Mutating an antibody Fv against a MoaD/ThiS family protein

The target is a MoaD/ThiS family protein from Alphaproteobacteria: MLHIRYFASLRDQMGRTEESLETTASTPKALIAELQARDRQAELLGEPFVRIIINDEIAELESPLSPGDTVAFCPPFSGG

The starting Fv, numbered sequentially along each chain: VH: EVQLQQSGAELVRPGALVKLSCKASGFTDTDYEIHWVKQRPEQGLELIGWIIFGDVYGIYDPKFQDKASITADTSSNTAYLQLSSLTSEDTAVYYCARPLDVSDFYWGQGTTLTVSS VL: DIKMTQSPSSMSASLGESVTITCKASRDIGSAFSWYQQKPWKSPKTLIYYADKLADGVPSRFSGSGSGQDYSLTISSLESDDTATYYCLQTYGSYYTFGSGTKLELK

The two are predicted to dock like this:
């Protein structure tokens, strides 16, 4: 079980602020691919401008995930 | 017009805790970010982390996870950087900055922190 | 992590000359790139954003160019006010990183 959170404009673009997912994904790259397979809106999560956070820390596409982790997505700078 | 006003210089002893502030004014939205950047002499600039005011959620570079706490008071439009267990390595100028575009930032004036025995 | 290699680390030049400062990224950063000027005891100031766009209030003698991994800042017709340290910044990844800086002194 992973907890997923969407920050700033991604809340509106995804149509939700958070969700939980039963998954075997062990990296944000694998998680994004799984979300994209389920939801066309998740195409935006694969863009290089999207920032990845794991448990309040800045992370990368290949960062390791563990059960119970919170993975958050933040758009690139929202000023404009 | 957005302005970022940072708190005054601090002189503190090793092992202490300090809380720096950055007051934003002239903004019109609730989902802006305030970033904190450290600049040591001859060491360049390092991202500490940021806070999203709409979510009131601090995000950290892993190097600073055990050193820094980023918070905000939305009623006063003020972001805070708290630094703990201070050492001489924490002697630096600390900037707050607001992103304006993908690679464009508006910077506060900086706060000088000196950690001295 | 995206490493930024900035060169030169320092330089001296004369009034009226033209100088070029370079930054190389360890991977393609898609023009998510900017140049900053920092004068002693002052905060950084944006000169160029999106690799080649001049920030408001910056004289046109400053220009940026480059794409992919290779970026440059050119300062033409140097003035004494240009004595400063110049930094590049990438904002492509989750960790944005600064170059190590170029200290420019006028003779």
């Amino acid at each position: 079980m992973l907890h997923i959170r969407y920050f700033a404009s991604l809340r509106d673009q995804m149509g939700r602020t958070e969700e939980s997912l039963e998954t075997t994904a062990s990296t944000p790259k694998a998680l994004i691919a799984e979300l994209q397979a389920r939801d066309r809106q998740a195409e935006l999560l694969g863009e290089p401008f999207v920032r990845i956070i794991i448990n309040d820390e800045i992370a990368e596409l290949e960062s390791p995930l563990s059960p119970g982790d919170t993975v958050a997505f933040c758009p690139p700078f929202s000023g404009g | 017009e957005v302005q970022l006003q940072q708190s005054g210089a601090e002189l503190v002893r090793p092992g202490a805790l300090v809380k720096l502030s950055c007051k934003a004014s002239g903004f019109t939205d609730t989902d802006y970010e305030i970033h904190w950047v450290k600049q040591r002499p001859e060491q360049g600039l390092e991202l500490i982390g940021w806070i999203i005011f709409g979510d009131v959620y601090g995000i950290y570079d892993p190097k600073f996870q055990d050193k820094a706490s980023i918070t905000a008071d939305t009623s006063s439009n003020t972001a805070y950087l708290q630094l703990s267990s201070l050492t001489s390595e924490d002697t630096a100028v600390y900037y707050c900055a607001r992103p304006l575009d993908v690679s464009d930032f508006y910077w506060g004036q900086g706060t000088t922190l000196t950690v001295s025995s | 992590d995206i490493k930024m290699t900035q060169s030169p680390s320092s330089m001296s030049a004369s009034l009226g000359e033209s100088v070029t400062i370079t930054c190389k990224a360890s991977r393609d950063i898609g023009s998510a790139f900017s140049w900053y000027q920092q004068k002693p005891w002052k905060s950084p100031k944006t000169l160029i954003y999106y690799a080649d766009k001049l920030a408001d209030g910056v004289p046109s003698r400053f220009s940026g160019s480059g794409s992919g991994q290779d970026y440059s800042l050119t300062i033409s017709s140097l003035e004494s006010d240009d004595t400063a340290t110049y930094y590049c910044l990438q904002t492509y990844g989750s960790y944005y990183t600064f170059g190590s800086g170029t200290k420019l002194e006028l003779k």

All structures are modeled, and every verdict on binding is a prediction drawn from them rather than a measurement.

What happens when the starting design takes heavy Asp55→Tyr, heavy Leu100→Ile and light Tyr92→Trp? It ranks worse, and the start remains the incumbent. Heavy Asp55 forms salt bridges with target Arg5 and Arg11 and lies against target Phe7, whereas the other two positions contribute little contact. The variant has no reliable pose, but losing a carboxylate between two arginines is a plausible cause.

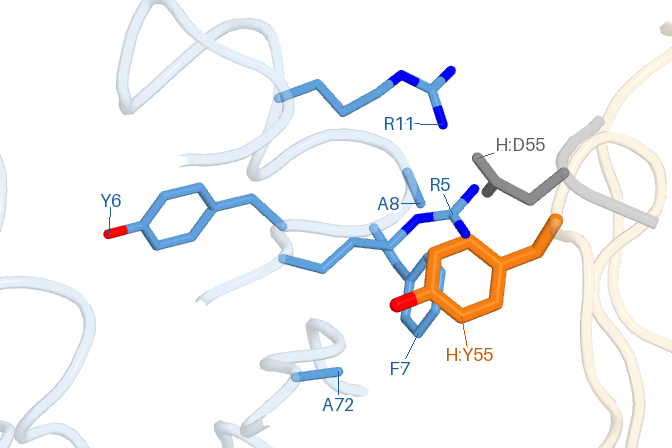
Heavy Asp55→Tyr, overlaid on the earlier pose near target Arg5, Phe7 and Arg11, with the old side chain gray, the new one orange and target residues blue. Each close-up shows one of several predicted models, with close polar atoms joined by dashes; the text goes by what most predictions agree on, which may be fewer bonds.

How do heavy Ile52→Glu, Tyr57→Phe and Ile59→Phe fare? Predicted binding is about unchanged, so the incumbent stays. The Fv adopts a different pose. Heavy Phe57, lacking the hydroxyl, gives up the hydrogen bond to target Asp56 and sits among target Phe7, Ile53, Cys74 and Phe77. Heavy Glu52 still meets target Phe7 but brings its charge near target Asp56, and heavy position 59 leaves target Ile53. Gains and losses may cancel.

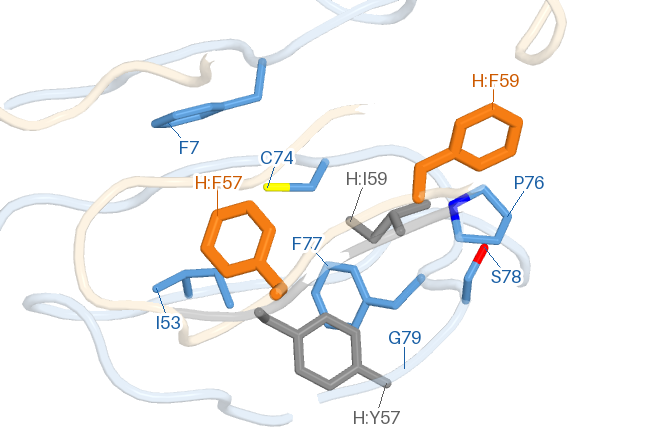
Heavy Tyr57→Phe and Ile59→Phe, with the old binder overlaid on the new pose near target Phe7, Ile53, Cys74 and Phe77.

What follows from heavy Gly58→Ser, Pro99→Phe and Val102→Leu? The variant ranks far worse and is dropped. In the incumbent, heavy Pro99 rests against target Phe77, heavy Gly58 grazes target Asp56, and heavy Val102 has no lasting contact. With no dependable model of the new complex, crowding by the larger ring at heavy 99 is only one possibility.

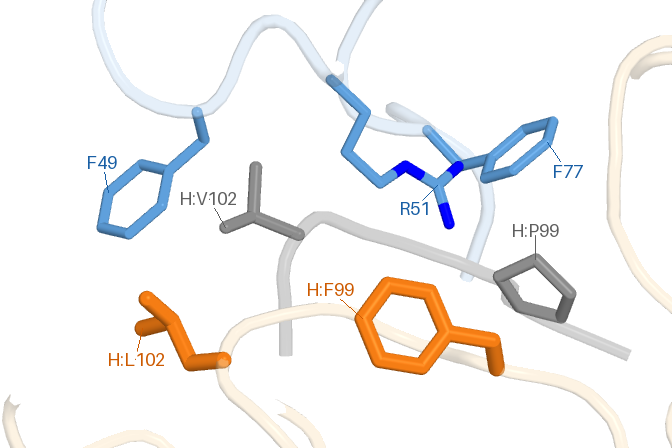
Heavy Pro99→Phe and Val102→Leu beside target Phe49, Arg51 and Phe77.

Where do heavy Ile52→Met, heavy Asp101→Ser and light Thr91→Val leave the design? Predicted binding improves, giving a new incumbent. The longer, flexible heavy Met52 keeps target Phe7 and also reaches target Cys74. Light Val91 meets target Phe77 as threonine did, with a methyl replacing the hydroxyl. Heavy Ser101 now brushes target Phe77 and Ser78, and heavy Tyr57 gains target Arg5. Better nonpolar contact may explain the gain, though no mutation is tested alone.

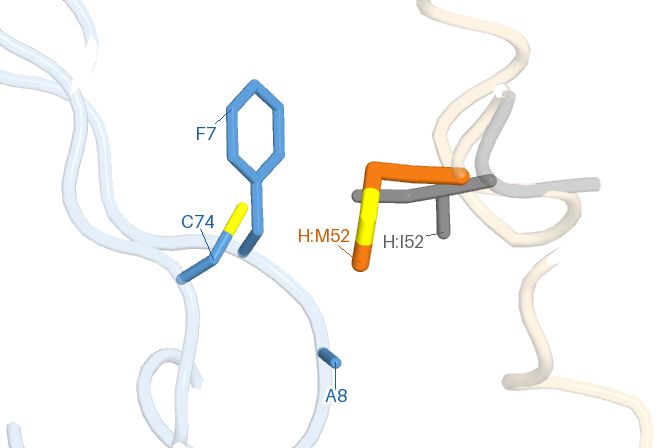
Heavy Ile52→Met near target Phe7, Ala8 and Cys74.

What is the effect of heavy Asp31→Val with heavy Pro99→Ile? The Fv is much less likely to bind, by the model, and neither mutation is kept. Heavy Asp31 touches target Ala8 and pairs with target Arg11, a salt bridge valine cannot make. Isoleucine meanwhile replaces the compact proline ring against target Phe77. Either could be responsible, since the variant cannot be placed with confidence.

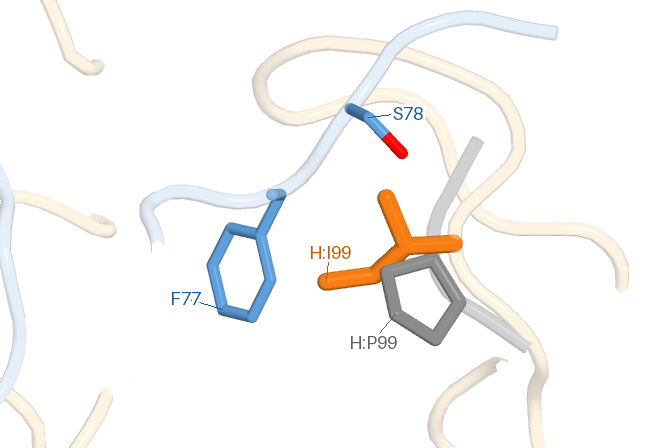
Heavy Pro99→Ile, overlaid on the earlier pose beside target Phe77 and Ser78.

How does the design respond to heavy Tyr57→Glu, heavy Val102→Phe and light Ser94→Val? It ranks far worse, with an uncertain pose, and the incumbent stands. Heavy Tyr57 lies against target Arg5, Phe7 and Asp56, hydrogen bonding to the last; glutamate removes the ring and could repel that aspartate. Light Ser94 hydrogen bonds to the backbone of target Ile52 and Ala59, which valine's side chain cannot do. Heavy Val102 has only glancing contacts to lose.

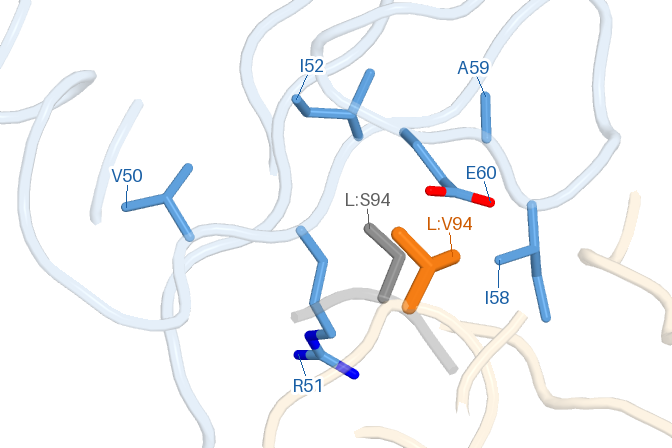
Light Ser94→Val, overlaid on the earlier pose near target Arg51, Ile52 and Ala59.

What do heavy Val102→Ile, light Gly30→Ser and light Tyr95→Arg do together? They are computed to be strongly favorable, and all three enter the incumbent. With one extra carbon, heavy Ile102 settles against target Phe49, which light Ser30 also skims. Light Arg95 retains target Ile58 but loses tyrosine's hydrogen bond to that residue's backbone and its packing with target Ala59 and Glu60. Heavy Leu47 gains target Ile58, and heavy Ile59 gains target Phe7. The added hydrophobic packing may matter; arginine could also suit the acidic surroundings, although no salt bridge appears.

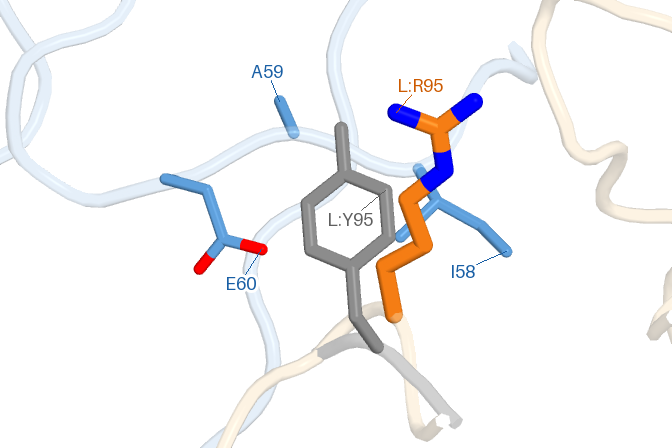
Light Tyr95→Arg beside target Ile58, Ala59 and Glu60.

How do heavy Tyr57→Arg and Gly58→Pro compare with the incumbent? Predicted binding is sharply reduced, and both are discarded. Heavy Arg57 keeps target Phe7 and forms a salt bridge with target Asp56, but also puts positive charge near target Arg5. Heavy Pro58 grazes target Asp56 as glycine did, while restricting the backbone. Repulsion or strain may outweigh the salt bridge and the new contacts of heavy Ile59 with target Asp56 and light Tyr50 with target Phe49.

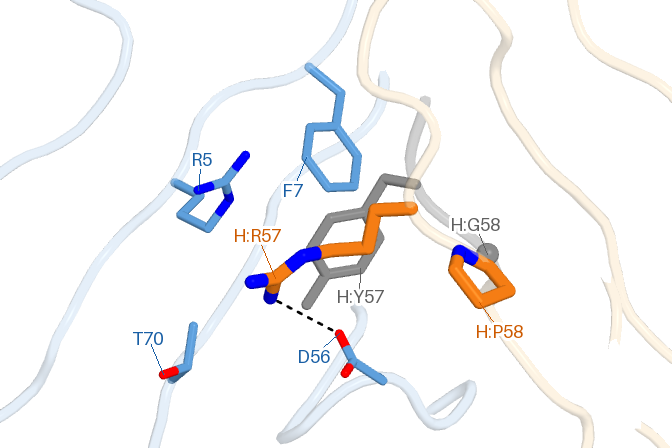
Heavy Tyr57→Arg and Gly58→Pro near target Arg5, Phe7 and Asp56.

What comes of heavy Asp31→Ala, Glu33→Leu and Pro99→Tyr? This step ranks far worse and is not kept. It removes the carboxylates that pair with target Arg11 and Arg51, respectively, and puts a bulky ring where proline meets target Phe77. No trustworthy pose emerges to separate these effects.

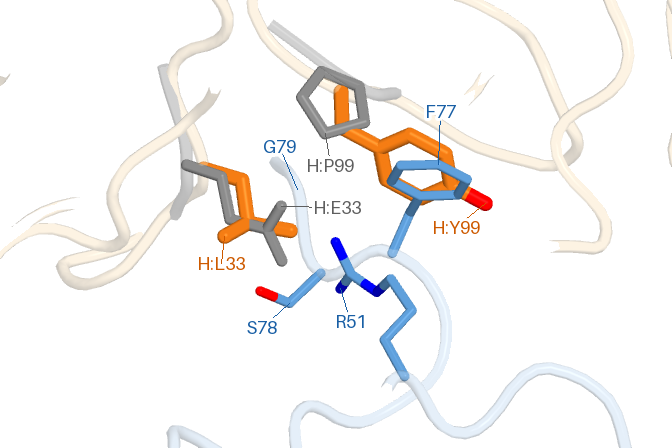
Heavy Pro99→Tyr and Glu33→Leu, overlaid on the earlier pose near target Arg51 and Phe77.

What about heavy Pro99→Val with heavy Phe105→Pro? The pair is computed to be unfavorable, leaving the incumbent in place. Heavy Val99 still contacts target Phe77, but heavy Pro105 loses the contact phenylalanine made with that ring. Farther away, heavy Leu47 loses target Ile58, heavy Ile59 loses target Phe7, and heavy Asp55 loses a hydrogen bond to the backbone of target Ala8. Thinner packing around target Phe77 may loosen the wider interface.

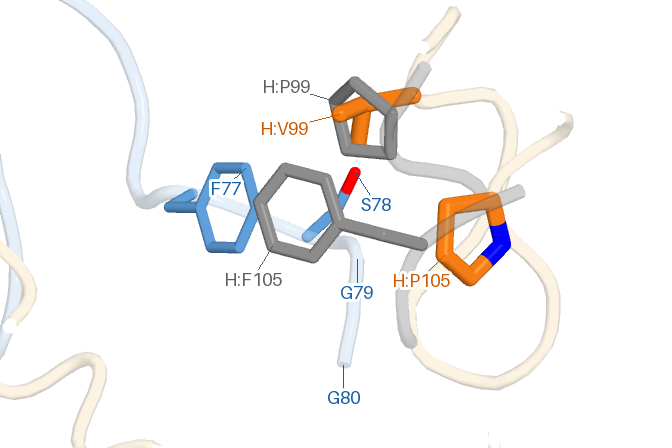
Heavy Pro99→Val and Phe105→Pro beside target Phe77 and Ser78.

How does the model judge heavy Phe53→Met and Ser103→Gly? The variant ranks better and becomes the incumbent. Neither residue at heavy 53 has a steady target contact, and heavy Gly103 gives up serine's faint touch on target Phe77. The contacts do not explain the gain.

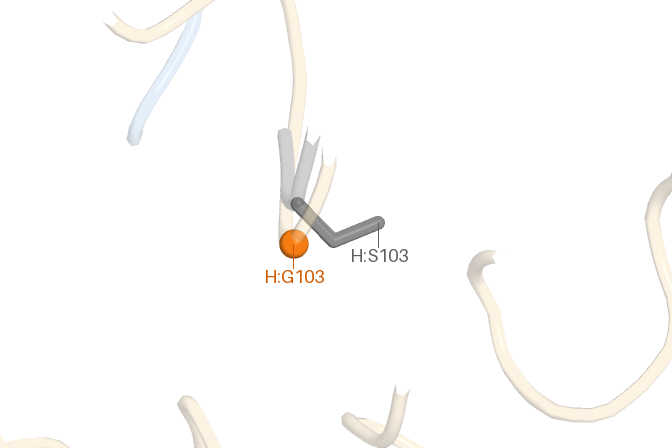
Heavy Ser103→Gly, with no target residue near enough to draw.

What results from heavy Tyr57→Phe, Gly58→Ala and Ile59→Leu? Predicted binding falls steeply, so the incumbent is retained. Heavy Phe57 keeps target Phe7 and Asp56 but loses the hydrogen bond and the contact with target Arg5. Heavy Leu59 holds target Ile53 while trading Phe7 for Ile58, which light Ser94 also gains. Heavy Ala58 slips away from the target, heavy Trp50 loses target Arg51, and heavy Tyr60 loses its backbone hydrogen bonds with target Asp56 and Ile58. Disrupting that backbone pairing may be costly. Heavy Phe57 appeared earlier without a net penalty, though with other partners and another pose.

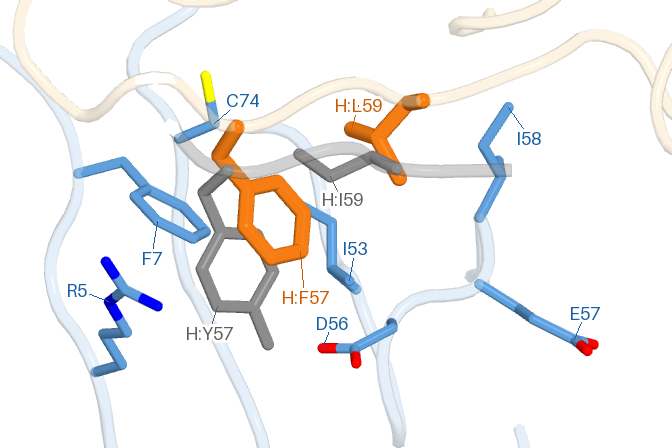
Heavy Tyr57→Phe and Ile59→Leu near target Arg5, Phe7, Ile53, Asp56 and Ile58.

Where does the Fv land with heavy Ile59→Gly, light Val91→Thr and light Tyr96→Asp? It is less likely to bind, by the model, and the mutations are dropped. Glycine gives up the packing on target Phe7 and Ile53. Both light positions lose target Phe77, as does heavy His35, and heavy Asp31 loses target Ala8 and Arg11. Heavy Tyr57 picks up target Ile53 and Ala72, and heavy Gln65 bonds to the backbone of target Asn55, but these apparently cannot offset stripping two hydrophobic patches.

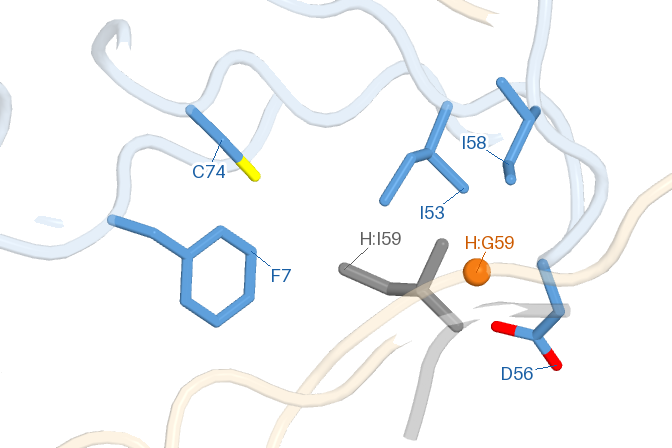
Heavy Ile59→Gly near target Phe7, Ile53, Asp56 and Ile58.

What changes with heavy Gly54→Leu and light Ala32→Gly? Predicted binding is improved, and both are carried forward. Heavy Leu54 just reaches target Arg11, where glycine had no contact, while light Gly32 touches target Phe49 less than alanine did. Heavy Tyr57 gains a hydrogen bond to the backbone of target Asn55. A subtle repositioning may help, but the mutated residues' own contacts explain little.

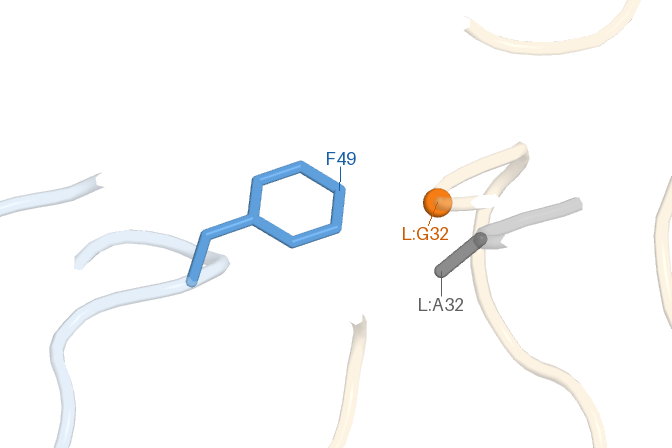
Light Ala32→Gly beside target Phe49.

How do heavy Thr30→Asp, Val56→Glu and Asp104→Leu affect the ranking? It is essentially unchanged, and the incumbent stays. None of these positions holds a steady target contact before or after, which probably explains why their changes in charge are tolerated.

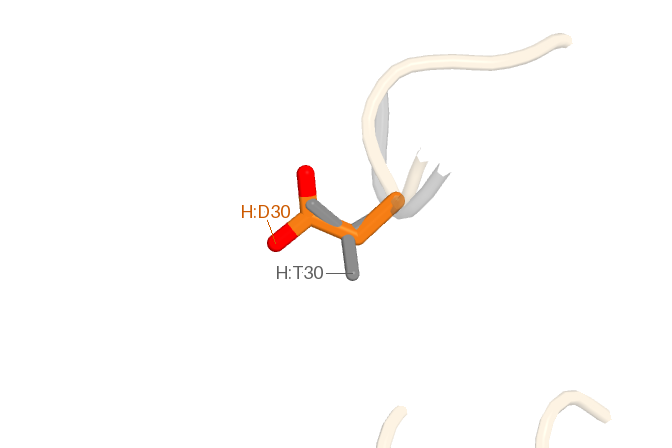
Heavy Thr30→Asp, with no target residue within drawing range.

What do heavy Ser101→Val, light Tyr50→Trp and light Ser94→Trp bring? The variant ranks worse and is set aside. Heavy Val101 remains peripheral, and light Trp50 meets target Phe49 as tyrosine did. Light Trp94 spreads over target Arg51, Ile52, Ala59 and Glu60 but loses serine's hydrogen bonds to the latter three, while heavy Leu47 loses target Ile58. Extra bulk seems a poor exchange for those bonds.

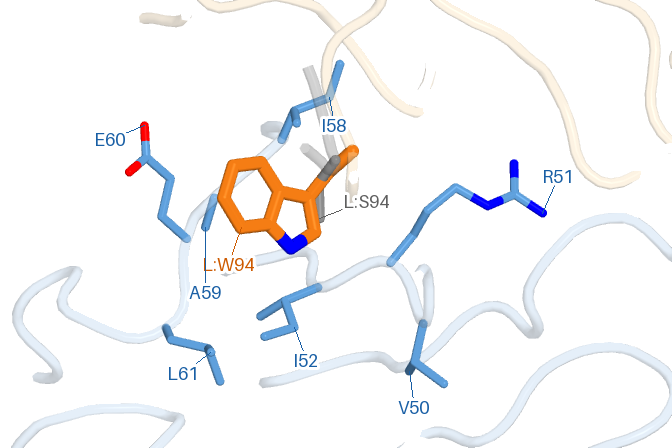
Light Ser94→Trp near target Arg51, Ile52, Ala59 and Glu60.

The best design overall ranks far better than the start and has a confidently modeled interface. It carries heavy Met52, Met53, Leu54, Ser101, Ile102 and Gly103, with light Ser30, Gly32, Val91 and Arg95.

Its sequence is: VH: EVQLQQSGAELVRPGALVKLSCKASGFTDTDYEIHWVKQRPEQGLELIGWIMMLDVYGIYDPKFQDKASITADTSSNTAYLQLSSLTSEDTAVYYCARPLSIGDFYWGQGTTLTVSS VL: DIKMTQSPSSMSASLGESVTITCKASRDISSGFSWYQQKPWKSPKTLIYYADKLADGVPSRFSGSGSGQDYSLTISSLESDDTATYYCLQVYGSRYTFGSGTKLELK

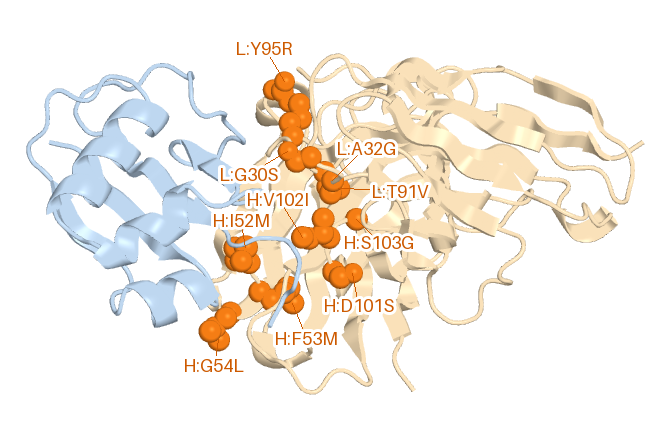
The final complex, with the target pale blue, the binder pale orange and side chains that differ from the start shown as orange spheres.

Since the mutations come in groups, advice on any one position is an inference. The predictions favor acids facing the target's arginines: heavy Asp31 at Arg11, heavy Glu33 at Arg51, and heavy Asp55 at Arg5 and Arg11.

They also favor close aromatic and aliphatic packing. Target Phe77 is enclosed by heavy His35, Pro99 and Phe105 and light Val91 and Tyr96. Target Phe49 takes heavy Ile102 and light Tyr50 and Tyr92. Heavy Met52 covers target Phe7 and Cys74, heavy Ile59 covers target Ile53, and heavy Leu47, heavy Trp50 and light Arg95 meet target Ile58.

For hydrogen bonding, the model prefers a small polar light Ser94 against the target backbone, a neutral, hydroxyl-bearing heavy Tyr57 beside target Asn55 and Asp56, and intact backbone pairing between heavy Tyr60 and target Asp56 and Ile58. The changes it suggests avoiding are removing the three acids, charging heavy 57, replacing heavy Gly58 or Pro99, putting a larger nonpolar side chain at light 94, and stripping the rings that surround target Phe77.